The target, hypoxanthine phosphoribosyltransferase from the Terrabacteria group: MPFAHPAEQRLAELFDSYGIRWEYEPTTFVLATDAEGRPTSAFTPDFYLPDFDLYVELTTLRQPLVTRKHRKLRALAALRPDVRVKMLYRRDVERLAAKYGLGSLVA

The starting binder, a nanobody (VHH): QLQLVESGGGLVQAGGSMRLSCAASGSVSDFPMGWHRQAPGKQRELVAAILIGLELYDDSVKGRFTISRDNTKNTVYLQMNSLKVEDTAVYYCARKAYSGGGRKTYWGQGTQVTVSS

The site spanned target helices carrying L14, S17, Y18 and D92 to Y100, strand residues K86 to L88, and loop residue F52. The binder's CDR1 lay against target Y18, K99 and Y100, its CDR2 reached from target L96 across to F52, and its CDR3 met target S17, Y18 and Y100. Numbering is sequential along each chain and follows no antibody scheme. All structures and outcomes here were predicted by a model, and no binding was measured.

The first variant carried P32Y in CDR1, where proline had rested on target Y18 and Y100, and L56N in CDR2, where leucine had met target F52. The modelled interaction got weaker. No reliable pose emerged, though a polar asparagine may have been a poor partner for the F52 ring.

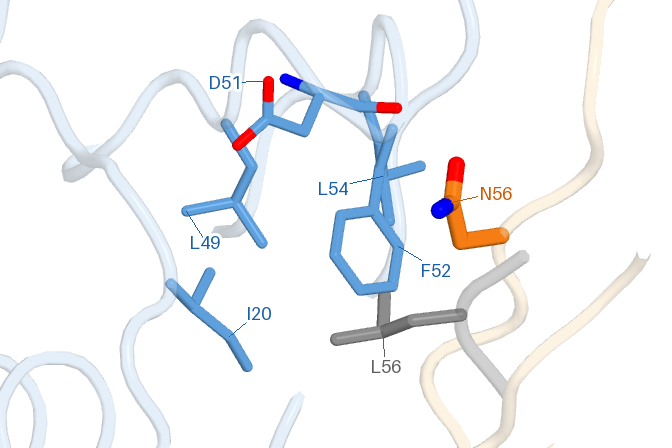
L56N near target I20, L49 and F52, with the old side chain in gray, the new one in orange and the target in blue. These views use one predicted model apiece and draw its polar contacts as dashes; some don't hold up in repeat predictions, and the text doesn't count them.

P32L replaced the same proline, together with G53T at a CDR2 glycine that grazed target K86 and L88. The modelled interaction became much stronger, and this variant became the baseline, the design on which further replacements were made. Binder L32 lay against target Y18, T53 brushed target M87 and L88, and binder I52 moved from target L14 to L88. Leucine may have fitted the tyrosine ring better, or threonine may have steadied the loop, but their effects were not separated.

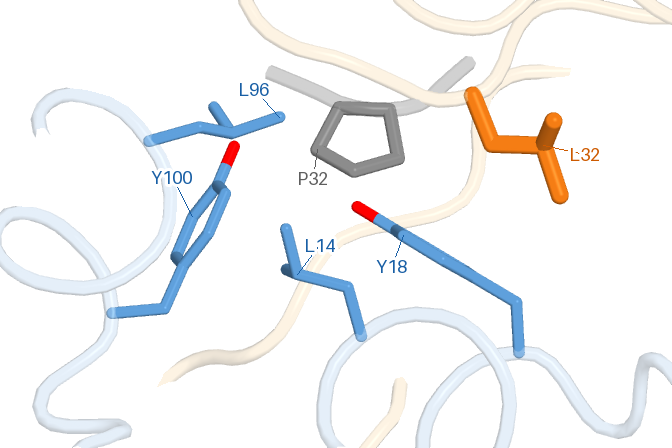
P32L among target L14, Y18, L96 and Y100.

Within CDR2, T53V altered the threonine beside target M87 and L88, and L56I the leucine now touching target I20 and F52. The pair greatly weakened the modelled interaction. Without a dependable pose, no contact explained the loss, although both replacements kept roughly the same side-chain size.

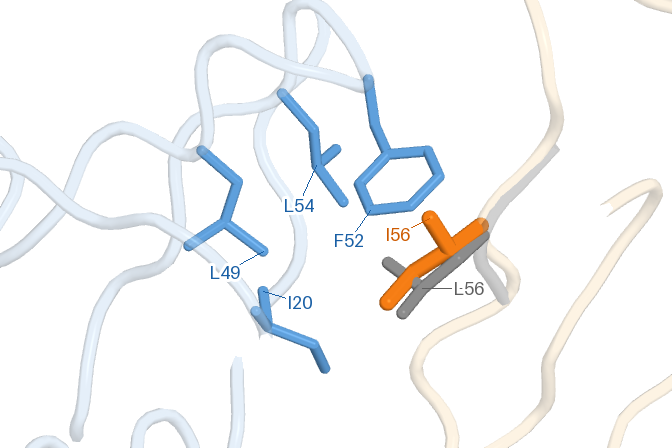
L56I beside target I20, L49 and F52.

The next variant combined F31G, L32N, I52M and Y57P. Binder F31 and Y57 had only skimmed target Y100 and F52, respectively, while L32 met target Y18 and I52 sat against target L88, D92, V93 and L96. A much weaker modelled interaction followed, with an uncertain pose. Glycine and proline may have disturbed the backbone, and asparagine offered Y18 less nonpolar surface.

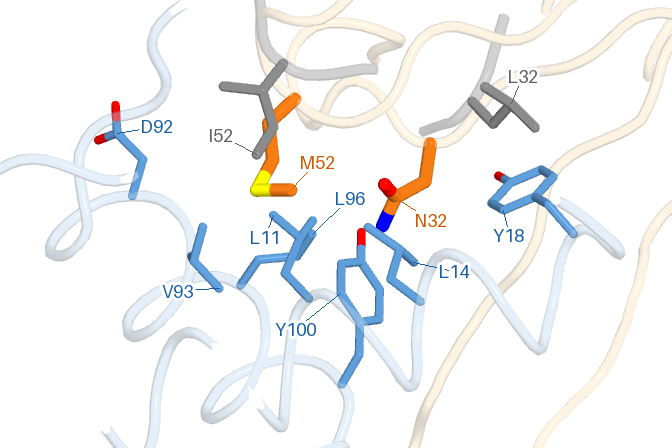
I52M and L32N with target Y18, D92, V93 and L96.

L56F enlarged the leucine lying on target I20 and F52, and Y57H changed its neighbour at the edge of target F52. The modelled interaction weakened sharply. Binder F56 kept both contacts and added target L49, while H57 had no consistent partner. Those contacts did not account for so large a loss.

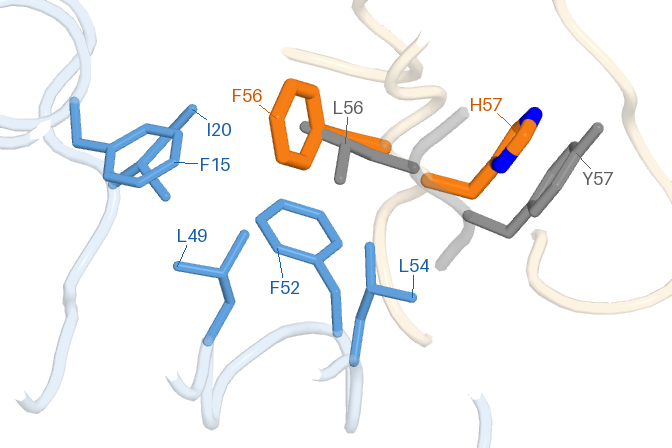
L56F and Y57H near target I20, L49 and F52.

L51Y replaced a CDR2 leucine on target Y18, and R103Q a CDR3 arginine that touched target S17 and hydrogen-bonded to its backbone. This left the modelled interaction far weaker. Binder Y51 met target L11, L14 and L96 in place of Y18, and Q103 stayed on S17 without the bond. Binder D30 also lost its backbone bond to target Y100, suggesting that the larger ring displaced its neighbours.

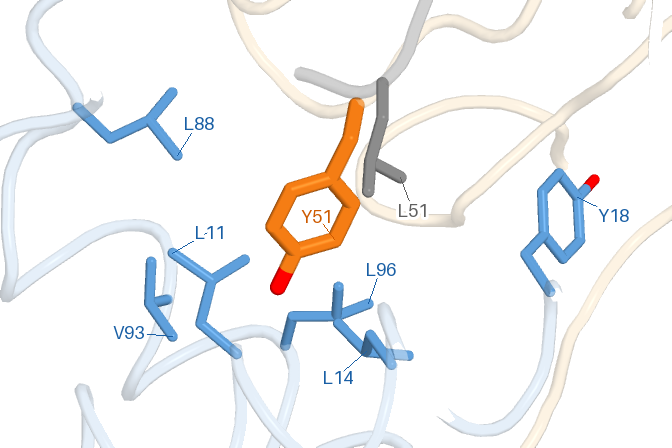
L51Y among target L11, L14, Y18 and L96.

D30L was paired with T53V. The CDR1 aspartate had formed salt bridges with target R95 and K99, and the threonine lay lightly against target M87 and L88. The modelled interaction came out much weaker, and the binder could not be placed reliably. Losing either polar group could have contributed.

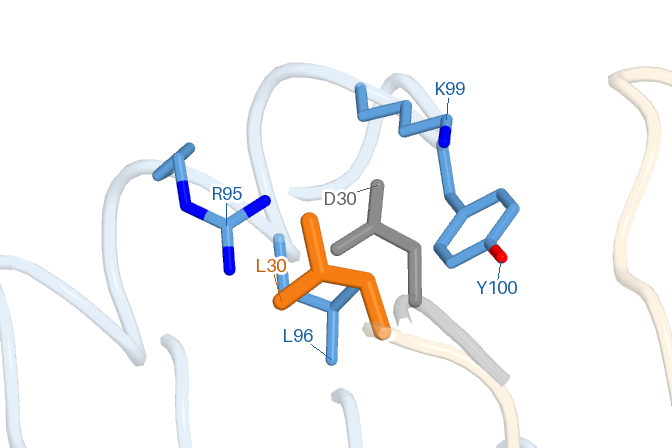
D30L, laid onto the baseline pose, beside target R95, K99 and Y100.

L51G removed the side chain resting on target Y18, while R103K changed the arginine bonded to target S17. Together they weakened the modelled interaction greatly. The pose was unresolved, but since lysine kept the charge, a cavity or a looser CDR2 at glycine was a plausible cause.

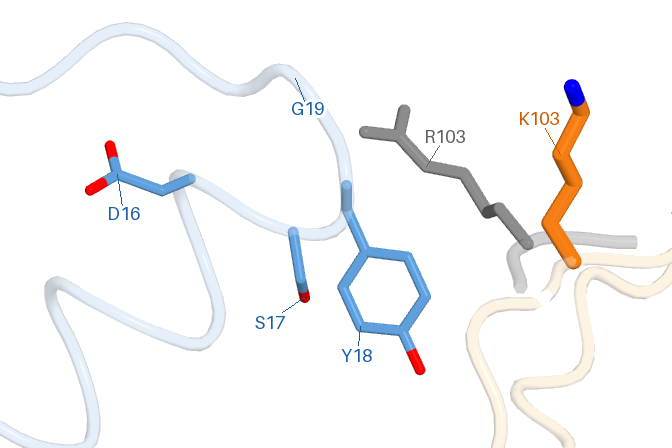
R103K, laid onto the baseline pose, near target S17 and Y18.

D30W replaced the aspartate bridging target R95 and K99, and K96H a CDR3 lysine lying on target Y18. The modelled interaction was essentially unchanged, so the baseline stayed. Binder W30 spread over target D92, R95, L96 and K99 and kept the backbone bond to Y100, while H96 still met target Y18. Broader packing may have offset the lost salt bridges.

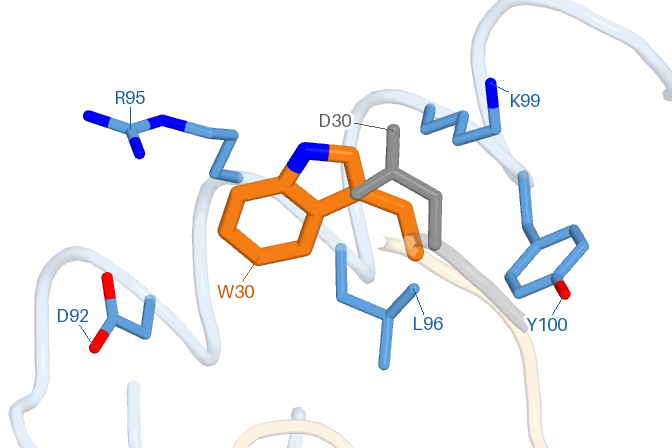
D30W with target D92, R95, L96 and K99.

D30W was then combined with I52R, at the isoleucine against target L88, D92, V93 and L96. The modelled interaction got far weaker, with no trustworthy pose. Because tryptophan had been tolerated alongside K96H, the likelier cause was arginine, which brought a charge to a largely nonpolar patch.

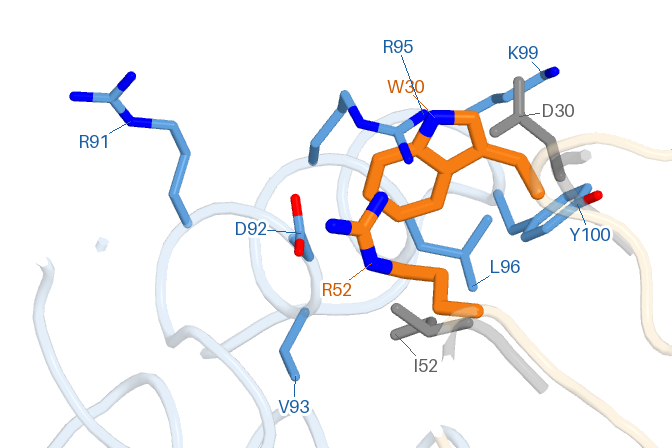
D30W and I52R, laid onto the baseline pose, near target D92, V93, R95 and L96.

F31Y, I52L, K96S and R103P involved all three CDRs. In that order, the old residues had grazed target Y100, covered the patch around target V93, leaned on target Y18 and bonded to target S17. The modelled interaction grew stronger, and all four entered the baseline. Binder Y31 skimmed target Y18, K99 and Y100, L52 held the patch apart from target L88, S96 stayed on target Y18, and P103 only brushed target S17. The contacts showed no clear source for the gain, though proline may have stiffened CDR3.

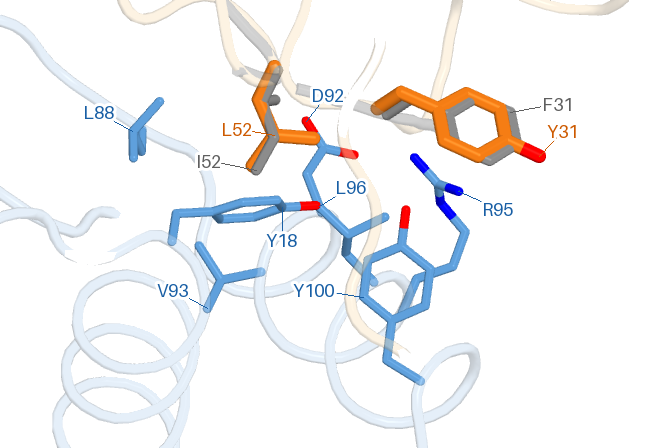
I52L and F31Y with target Y18, V93, L96 and Y100.

L32I, L51N and S96G changed three residues that all touched target Y18, and Y57W changed one at the margin of target F52. The result was a far weaker modelled interaction. No pose was dependable, but thinning the packing around Y18 from several sides was a likely reason.

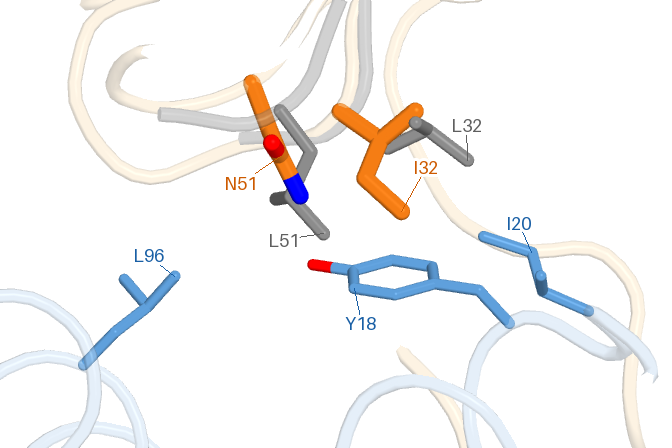
L32I and L51N, laid onto the baseline pose, near target Y18, I20 and L96.

T53V came with A97R in CDR3. In this baseline the threonine hydrogen-bonded to the backbone of target M87, and the alanine lightly touched target Y18 and Y100. The modelled interaction weakened greatly. Binder V53 rested on target L88, and R97 only grazed target Y18. Valine lacks the hydroxyl needed for that bond, which probably mattered, although arginine may have shared the cost.

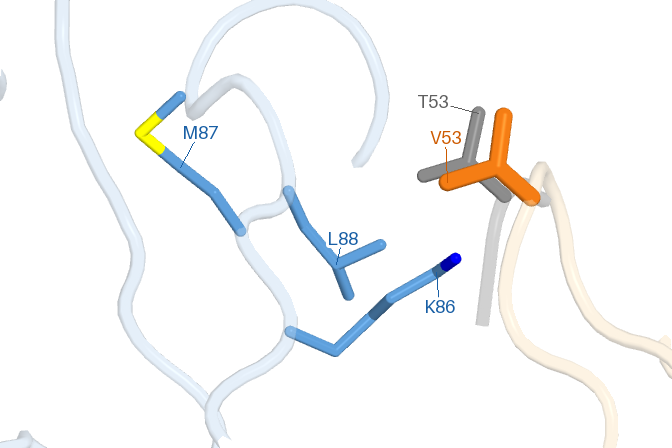
T53V beside target K86, M87 and L88.

In CDR1, D30Y replaced the aspartate paired with target R95 and K99, and L32I the leucine on target Y18. The modelled interaction was weaker. The pose shifted, leaving binder Y30 on target K99 alone, while I32 met target L14 and Y18 and made a backbone bond to Y100. Binder L51 lost target Y18. Unlike tryptophan, tyrosine seemed to give up the salt bridges without adding broad packing.

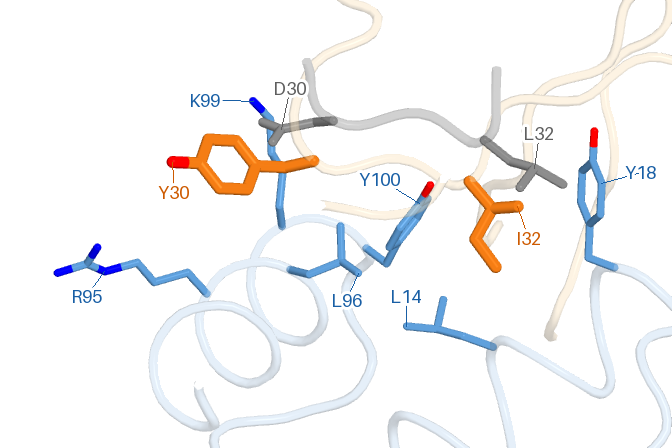
D30Y and L32I with target L14, Y18, R95 and K99.

L32V shortened the leucine on target Y18, and L56Y enlarged the one on target F52. These made the modelled interaction much weaker and left the pose uncertain. Both positions may have preferred leucine's shape, though neither was changed alone.

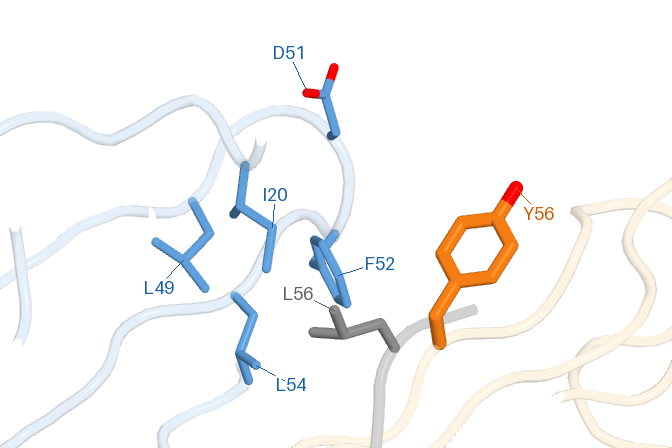
L56Y near target I20, L49 and F52.

Another variant joined D30S, T53D, S96K and Y98H. The old residues had, respectively, bridged target R95 and K99, bonded to target M87, touched target Y18, and covered target S17, Y100 and L102. The modelled interaction fell far below the baseline's in strength. Binder S30 lost the salt bridges, D53 sat close to the like charge of target D92, and H98 kept only target S17. These costs apparently outweighed a new bond from binder K96 to the backbone of target Y18.

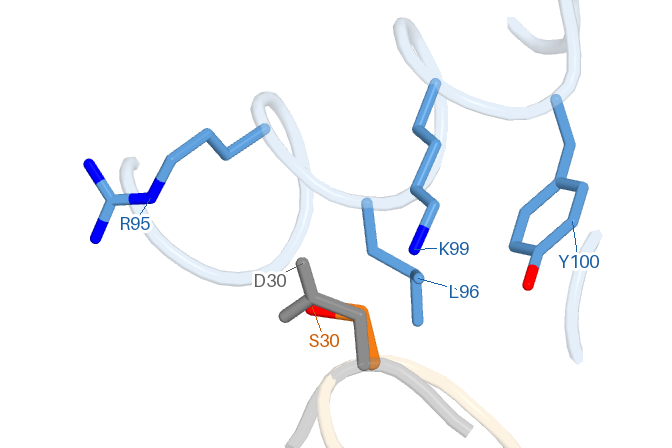
D30S beside target R95, K99 and Y100.

In CDR3, Y98L replaced the tyrosine on target S17, Y100 and L102, and G102R a glycine with no regular target contact. The modelled interaction strengthened, and both were kept. The pose shifted, with binder L98 on target Y100 and R102 still lacking a steady partner. Binder Y31 settled against target K99 and Y100, while D30 gained packing on target R95 but lost its salt bridge to K99 and backbone bond to Y100. The gain may have come from this reseating more than from either side chain's own contacts.

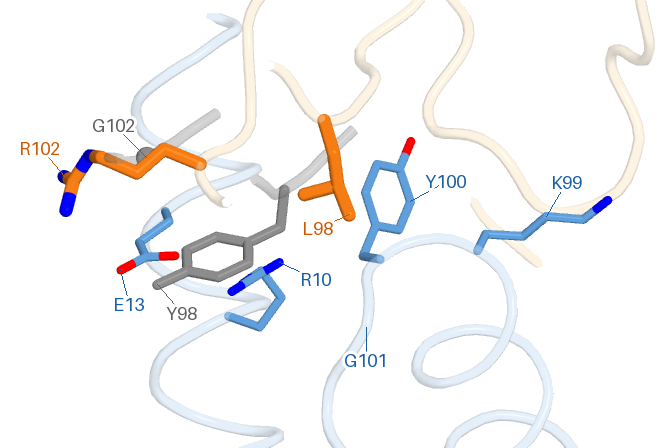
Y98L and G102R, with the old binder laid onto the new pose, near target R10, E13, K99 and Y100.

That variant was the best overall, with a confidently predicted interface and a modelled interaction far stronger than at the start. It carried F31Y, P32L, I52L, G53T, K96S, Y98L, G102R and R103P.

Its sequence: QLQLVESGGGLVQAGGSMRLSCAASGSVSDYLMGWHRQAPGKQRELVAAILLTLELYDDSVKGRFTISRDNTKNTVYLQMNSLKVEDTAVYYCARSALSGGRPKTYWGQGTQVTVSS

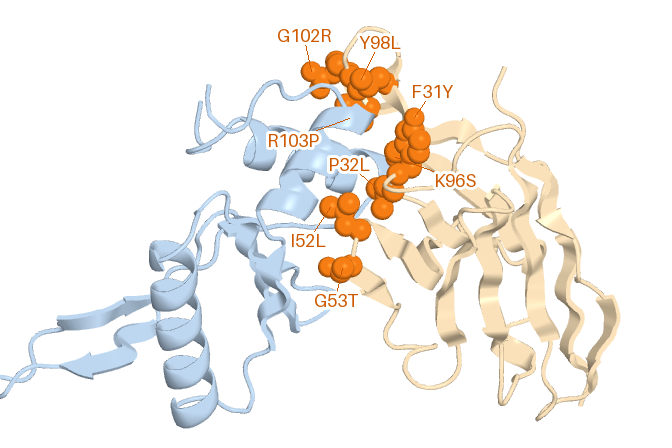
The final complex, with the target in pale blue, the binder in pale orange and the side chains that differ from the start as orange spheres.

The predictions favored a binder that surrounded target Y18 and covered target Y100. In the final pose, binder L32, H36, L46, A49, A94 and T105 enclosed the first ring, while Y31, S96 and L98 lay on the second. In CDR2 they favored isoleucine or leucine at 52, against the helix bearing target D92, and threonine at 53, where it could hydrogen-bond to the target's K86 to M87 stretch. Leucine remained the preferred residue at binder 32 and 51, and at 56 beside target F52. Binder position 30, facing target R95 and K99, suited aspartate and appeared to tolerate tryptophan.

The predictions disfavored variants with arginine at binder 52, valine or aspartate at 53, or a departure from leucine at 32, 51 or 56, even to a close relative. Because replacements always came in groups, each of these preferences is an inference from combinations.